The target is a DUF2203 domain-containing protein from unclassified Candidatus Omnitrophota, and the sequence used may represent a single domain of it. Its binding site lies mostly on helices, with a neighbouring patch of strands and loops, and mixes hydrophobic side chains with charged ones, many of them glutamates.

Target sequence: MTRKKRRIFTLQEADALLPELEKRLKLLRTKKEAYSRTHDLLFMHELVCTAERTNGVLEEKDDLEDGIHALEGAIEDLAKDVETIFAMGCLLRNIEKGRVEFFGKHEGREVYFSWQLGEPHISHYRPFEGKVHERVPLSGKPATKSQK

Starting minibinder, 93 residues: MSLEEIFEILEENDDEYNEKFVKRMKKQHDDPEMKEKLEKKIKKNPSAFALMISVLKNPNASKTQKRRALLFLRWFLLFRPFDEDEDEDEEEE

Co-folded model of the target and the binder:
Amino acid sequence: MTRKKRRIFTLQEADALLPELEKRLKLLRTKKEAYSRTHDLLFMHELVCTAERTNGVLEEKDDLEDGIHALEGAIEDLAKDVETIFAMGCLLRNIEKGRVEFFGKHEGREVYFSWQLGEPHISHYRPFEGKVHERVPLSGKPATKSQK
Amino acid sequence: MSLEEIFEILEENDDEYNEKFVKRMKKQHDDPEMKEKLEKKIKKNPSAFALMISVLKNPNASKTQKRRALLFLRWFLLFRPFDEDEDEDEEEE
Repeated sequence: MTRKKRRIFTLQEADALLPELEKRLKLLRTKKEAYSRTHDLLFMHELVCTAERTNGVLEEKDDLEDGIHALEGAIEDLAKDVETIFAMGCLLRNIEKGRVEFFGKHEGREVYFSWQLGEPHISHYRPFEGKVHERVPLSGKPATKSQK
Repeated sequence: MSLEEIFEILEENDDEYNEKFVKRMKKQHDDPEMKEKLEKKIKKNPSAFALMISVLKNPNASKTQKRRALLFLRWFLLFRPFDEDEDEDEEEE
């Protein structure tokens, strides 16, 4: 049995992480997008060389060594960025939408508090056995109303 | 093909990037839910993984071909757990 003890967040603890998460998630999305563009250009170059019938030999693609090297460095950097987000104790769910979840409790039940880029506070949860994209509004306890 | 076999082939390559990357992915992958998700995605497209492994085990494959196969495996391990929410649709056909 190798399962680690799961950190349980209060809503307040999770909300406190959002400013840092917003910064990291926006950067992660931008870097992943740049990685994908470079990767696609590398594939397109390979397709063109194949279409020109260079005897099926791919030695001309060795001219792309700098591009491959850049991707190798970039994916390592991206892996470090993802690791840092996990180290904050949240669950990364979707990079493009910037969605994370926090394991916590709501009305005595274990839930995943859910937050996505563009939302000012955590205002949704997913039931523990809910579908991965399910988002239910927090009921009867809007955290932001009490601070006004 | 299993997620463990992917880790084994990455570990067999003496590449500084792979050593650090594999260490991170093993820590990230220690979560049973993530492991199950990745195993399911491998089963959806087993021929792609078999092809990448065969390239990495082929002594006649070029350096460029092997490095691309490694990049594919790294990309899979790092990003596919976090792709679009449509993962649930695999059995709807």

At the start, the binder's fifth helix laid Leu71, Leu78, Phe79 and Phe82 against the target, while its Arg24, Arg67 and Arg68 paired with target glutamates. Each candidate was made by editing the working design, the best so far, and was judged against it. All structures and effects described here came from comparing predicted complexes, and none was measured.

## Candidate 1: M25L and R74Q

With M25L and R74Q, computed binding was essentially unchanged. In the binder's second helix, Met25 had only grazed target Ala79, and leucine found no lasting partner. In the fifth, glutamine kept just a trace of Arg74's contact with target Ile75. Neither original side chain seemed essential, and the starting sequence remained the working design.

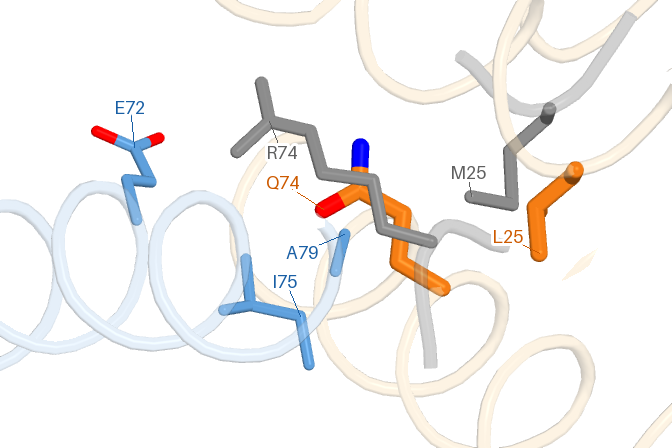
R74Q and M25L near target Glu72, Ile75 and Ala79, with old side chains in gray, new ones in orange and target residues in blue. Only one of the repeated predictions is pictured each time, with dashes for its possible hydrogen bonds; some don't hold up in repeat predictions, and the text doesn't count them.

## Candidate 2: T64W and Q65Y

T64W and Q65Y, both in the fifth helix, sent computed binding up. Thr64 had merely brushed target Lys61 and Ile68, whereas tryptophan settled against target Leu64 and Ile68. Tyr65 lightly reached target Leu47, where glutamine had made no consistent contact. Covering more hydrophobic surface probably helped, even though binder Arg68 lost its salt bridge to target Glu46. The edits' contributions could not be separated, and both entered the working design.

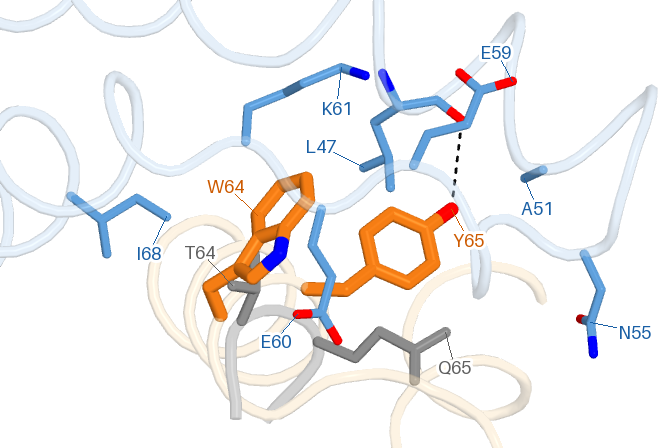
T64W and Q65Y with target Leu47, Ala51, Lys61 and Ile68.

## Candidate 3: Y17K and L78Y

Computed binding went up with Y17K and L78Y. In the second helix, Lys17 gave up the tyrosine's contacts with target Glu72, Gly73 and Glu76. In the fifth, Tyr78 kept the leucine's contacts with target Ala79 and Val82 but left target Leu78.

These local losses did not explain the gain. However, the binder shifted, bringing its Asp31, Glu33 and Lys37 onto target Arg93, and binder Asp15 no longer sat near the like-charged target Glu72. The new pose may have been the real benefit. Both edits were carried forward, in a working design where binder Arg68 again paired with target Glu46.

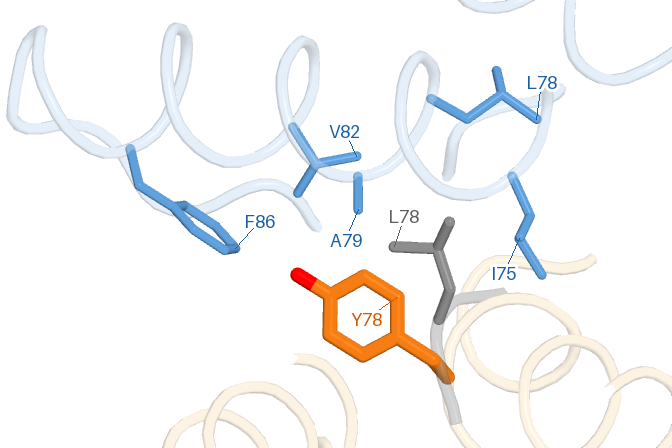
L78Y with target Ile75, Leu78, Ala79, Val82 and Phe86.

## Candidate 4: K27H and Q28V

The second-helix edits K27H and Q28V drove computed binding sharply down. Neither old residue had held a stable contact, while Val28 now leaned on target Phe86 and His27 skimmed it. Elsewhere, binder Leu71, Phe72 and Trp75 lost contact with target Phe43, His39 and Ser36, respectively. A gain at the edge may have unsettled the centre, and the pair was discarded.

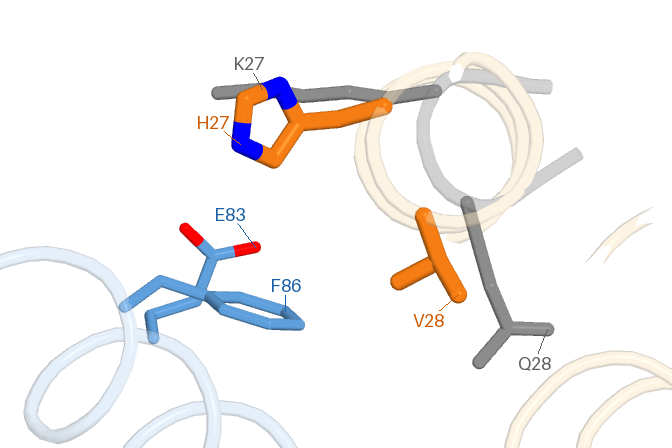
K27H and Q28V beside target Glu83 and Phe86.

## Candidate 5: W75R and E88D

After W75R and E88D, computed binding went down steeply. Trp75, in the fifth helix, had spanned target Lys32, Tyr35, Ser36, His39 and Ile75. Arginine kept Tyr35 and His39, hydrogen-bonding to the latter, and formed a salt bridge with target Asp40. These polar bonds were probably a poor substitute for a broad ring. Asp88, in the sixth helix, also lost a faint contact with target His133. Neither edit was kept.

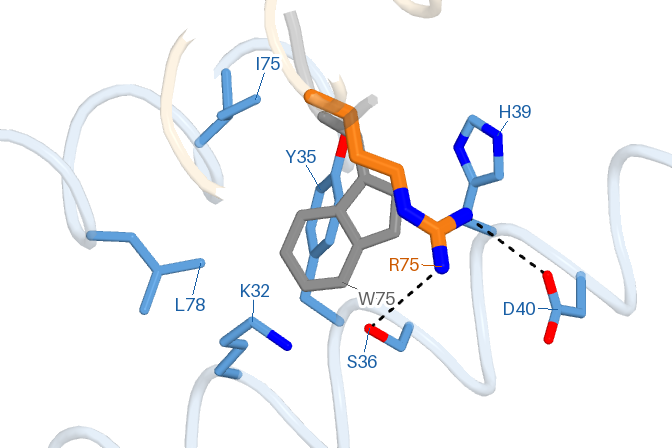
W75R among target Lys32, Tyr35, Ser36, His39, Asp40 and Ile75.

## Candidate 6: R24L and R67H

R24L with R67H brought computed binding down. Each arginine had bridged two target glutamates: Glu76 and Glu83 for Arg24, Glu65 and Glu72 for Arg67. Leucine only rested against Glu83, and histidine retained contact and a hydrogen bond with Glu72. Long, positive side chains appeared better suited to this acidic surface, so both arginines stayed.

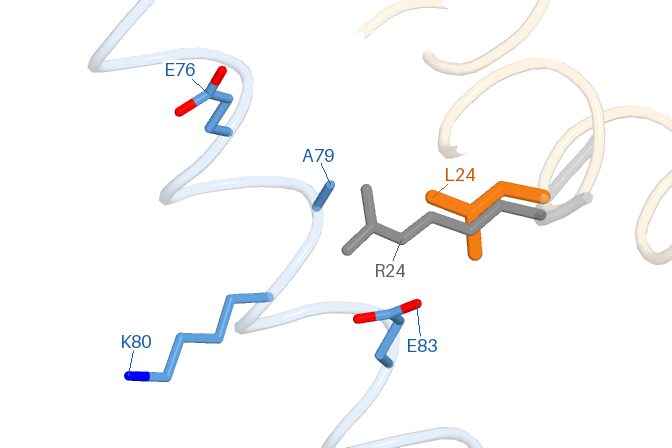
R24L with target Glu76, Ala79, Lys80 and Glu83.

## Candidate 7: K20Q and D89E

K20Q and D89E left computed binding about level. Glutamine gave up the salt bridge from binder Lys20 to target Glu76, while binder position 89 had no regular partner before or after. That bridge seemed dispensable, perhaps because binder Arg24 also paired with Glu76. The working design stood.

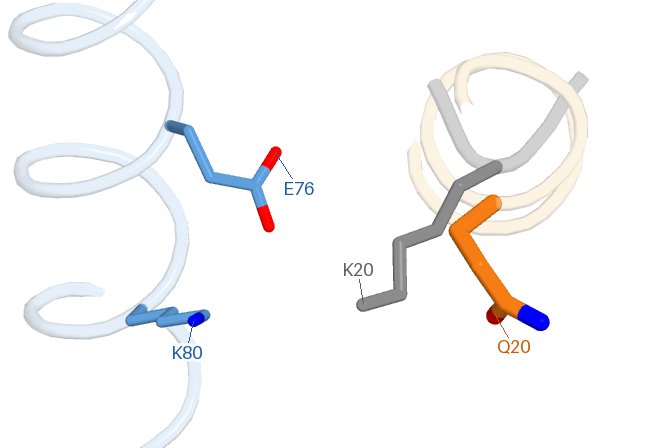
K20Q near target Glu76 and Lys80.

## Candidate 8: K20E and F79Y

Computed binding went far down with K20E and F79Y. Phe79, in the fifth helix, had nestled among target Ile75, Leu78, Ala79, Val82 and Ile95. Tyrosine hydrogen-bonded to the backbone of Ile75 and Ala79 but lost Val82 and Ile95, and the binder moved. The hydrophobic pocket probably accommodated a hydroxyl poorly. Glu20 also removed the bridge to target Glu76 and put negative charge near an acidic surface. Both edits were dropped.

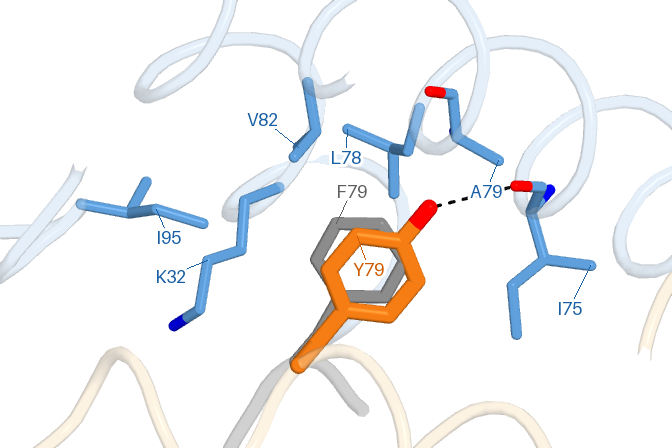
F79Y among target Ile75, Leu78, Ala79, Val82 and Ile95.

## Candidate 9: R67L and R68A

When R67L was combined with R68A, computed binding went down. Binder Leu67 only brushed target Ile68 and Glu72, forfeiting the bridges to Glu65 and Glu72. Binder Ala68 touched target Phe43 and Ile68 but could not pair with Glu46. Small hydrophobic contacts apparently failed to repay the lost charge pairing, and the candidate was set aside.

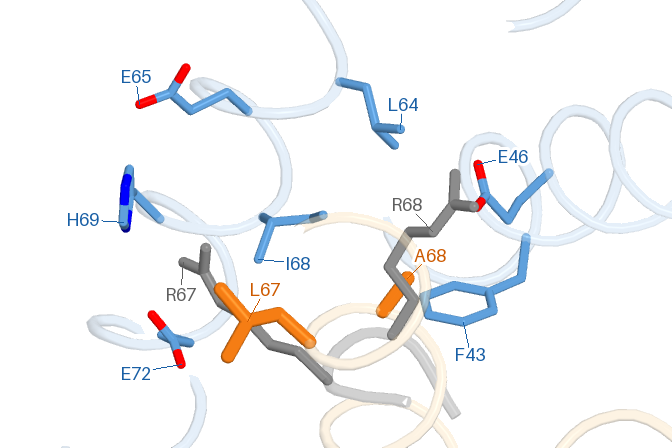
R67L and R68A with target Phe43, Glu46, Glu65, Ile68 and Glu72.

## Candidate 10: D31E and F72Q

For D31E and F72Q, computed binding went down. Glu31, in a binder loop, preserved the salt bridge to target Arg93, although binder Glu33 and Lys37 lost their contacts there. Phe72, in the fifth helix, had lain against target His39 and Phe43, while glutamine scarcely reached His39. Either the missing aromatic contact or the disturbance around Arg93 could have been responsible. Neither edit was retained.

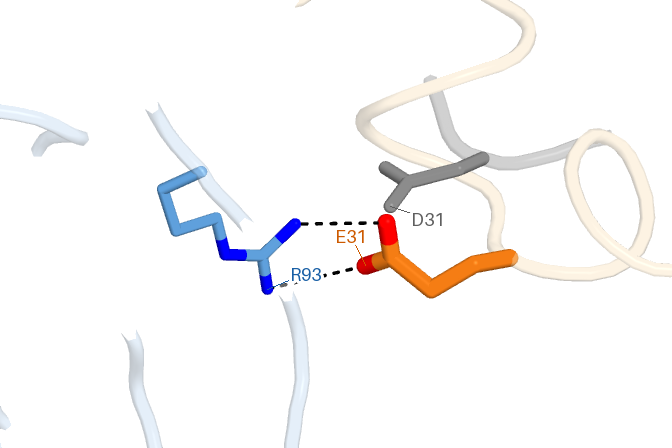
D31E beside target Arg93.

## Candidate 11: K17D and F79M

K17D and F79M took computed binding down by a wide margin. Binder position 17 had no persistent contact as either residue, though the charge reversal could have acted at a distance. Met79 kept target Ile75, Leu78 and Val82 and reached Lys32, but lost Ala79 and Ile95. Like tyrosine, it fitted the pocket less fully, suggesting that shape mattered alongside hydrophobicity. The pair was rejected.

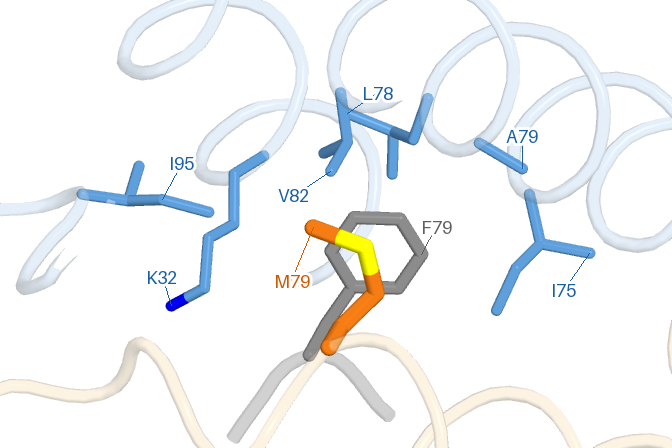
F79M among target Lys32, Ile75, Leu78, Ala79, Val82 and Ile95.

## Candidate 12: Y65D and R68I

With Y65D and R68I, computed binding went down. Aspartate lost binder Tyr65's light contacts with target Glu46 and Thr50. Isoleucine at binder position 68 met target Phe43 and Ile68, as alanine had, and likewise lacked the Glu46 bridge. Removing a positive charge while adding a negative one probably suited this acidic region poorly, and the working design was unchanged.

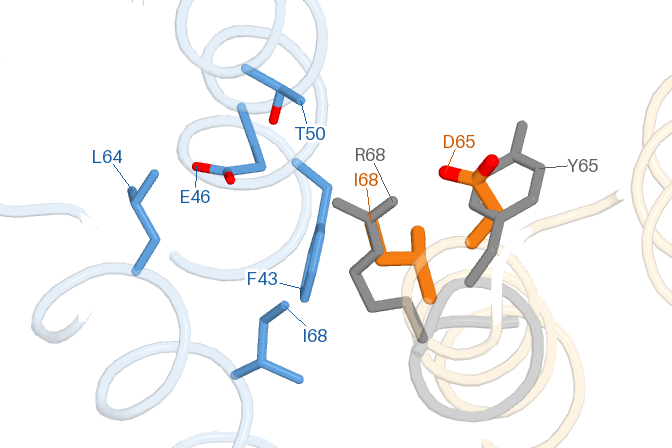
Y65D and R68I with target Phe43, Glu46, Thr50 and Ile68.

## Candidate 13: K37R and D89N

Computed binding held roughly steady with K37R and D89N. In the binder's third helix, arginine reproduced the lysine's hydrogen bond to the backbone of target Arg93, so either donor seemed adequate. Binder position 89 again had no stable partner. Several contacts changed elsewhere without evident net effect, and neither edit was adopted.

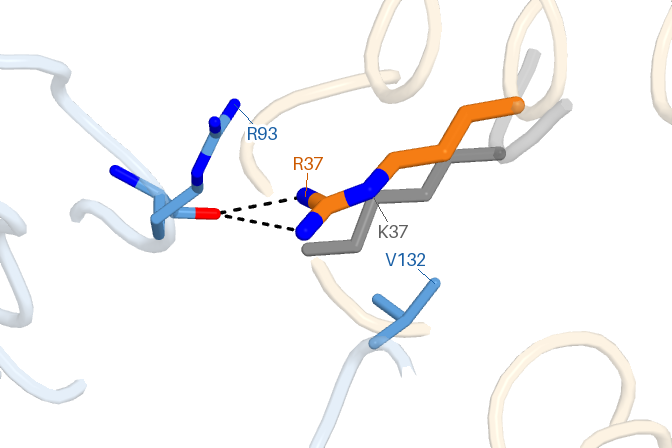
K37R near target Arg93 and Val132.

## Candidate 14: R68P and F79Y

R68P together with F79Y sent computed binding a long way down. Proline kept contact with target Ile68 but lost Glu46, and its ring may have strained the fifth helix. Tyr79 repeated its backbone hydrogen bonds and again missed target Val82 and Ile95. A second large drop, with a different accompanying edit, strengthened the suspicion against tyrosine here. Both edits were abandoned.

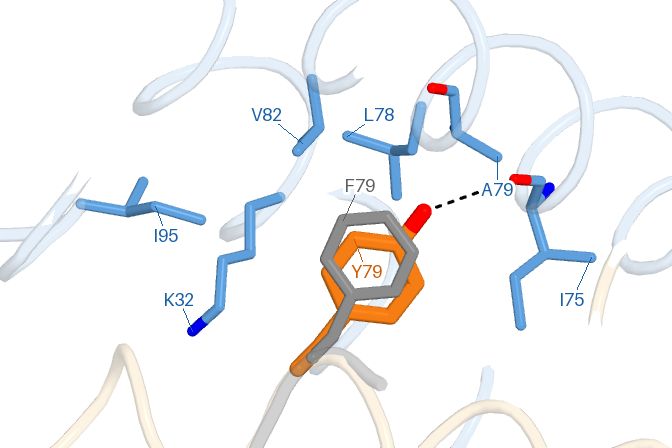
F79Y with target Lys32, Ile75, Leu78, Ala79, Val82 and Ile95.

## Candidate 15: R68N and E84Q

Following R68N and E84Q, computed binding went down. Asparagine still touched target Ile68 but, like the other replacements for binder Arg68, could not form a salt bridge with Glu46. In the binder loop after the fifth helix, Gln84 stayed against target Lys97 but lost the salt bridge to it and a hydrogen bond to target Asn94. Relief from like charge near target Glu96 apparently did not compensate, so neither edit was kept.

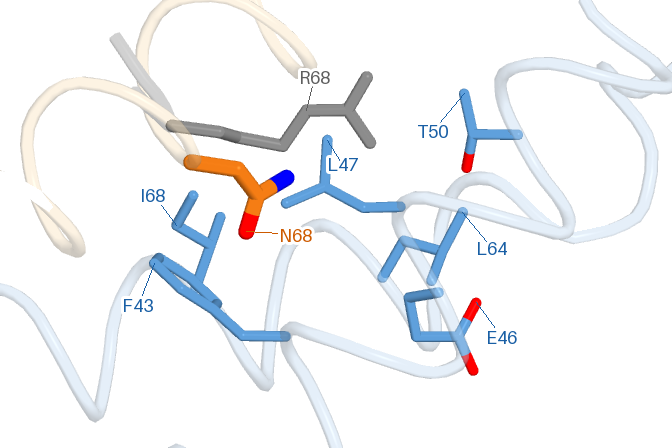
R68N with target Phe43, Glu46, Leu47 and Ile68.

## Candidate 16: R24I and E88R

R24I and E88R pushed computed binding down heavily. Like leucine, binder Ile24 touched only target Glu83, losing both salt bridges and the contact with target Ala79. Binder Arg88 lost the glutamate's slight contact with target His133. The missing bridges plausibly contributed, but the contacts did not explain why this drop exceeded that of candidate 6. The pair was discarded.

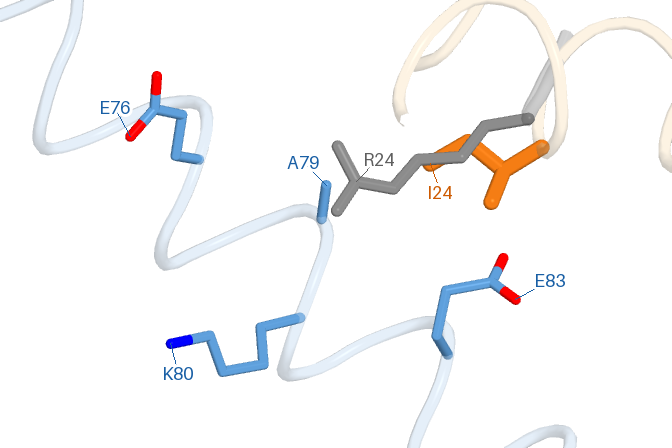
R24I with target Glu76, Ala79, Lys80 and Glu83.

## Candidate 17: L71A and E88D

Computed binding went down markedly with L71A and E88D. Binder Leu71 had filled the space between target Phe43, Ile68, Leu71 and Glu72. Alanine only grazed target Tyr35 and Ile75, probably leaving a gap. Asp88 again lost target His133, and since every candidate that changed binder Glu88 fell steeply, a cost there could not be excluded. Neither edit was carried forward.

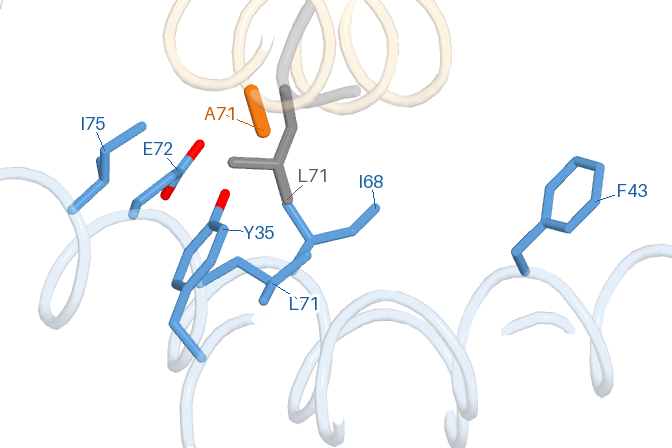
L71A among target Tyr35, Phe43, Ile68, Leu71, Glu72 and Ile75.

## What the predictions favored

The best design overall was candidate 3, carrying Y17K, T64W, Q65Y and L78Y. Its computed binding was up from the start, and its interface was confidently predicted.

Final sequence: MSLEEIFEILEENDDEKNEKFVKRMKKQHDDPEMKEKLEKKIKKNPSAFALMISVLKNPNASKWYKRRALLFLRWFLYFRPFDEDEDEDEEEE

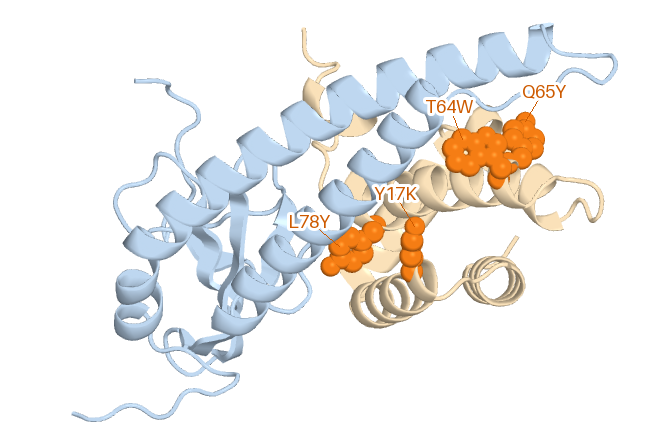
The final complex, with the target in pale blue, the binder in pale orange and side chains that differ from the start as orange spheres.

Because edits came in pairs, each position's role remained an inference. The predictions favored a binder helix lined with large hydrophobic side chains: Trp64 against target Leu64 and Ile68, Leu71 and Phe72 against target Phe43, Trp75 across target Tyr35 and His39, and an unmodified phenyl ring at binder position 79 reaching target Val82 and Ile95. Binder Tyr78 and Phe82 continued that face.

Around this core, they favored arginines at binder positions 24, 67 and 68 facing target glutamates, and acidic residues at 31 and 84 facing target Arg93 and Lys97. Binder positions 25, 74 and 89 tolerated the changes tried, as did glutamine at 20 and arginine at 37.

The predictions argued against shrinking the core side chains or making them polar, against neutralizing the three arginines, and against gaining edge contacts with target Phe86 at the expense of the centre. They also suggested caution in replacing binder Glu88, despite its slight contact.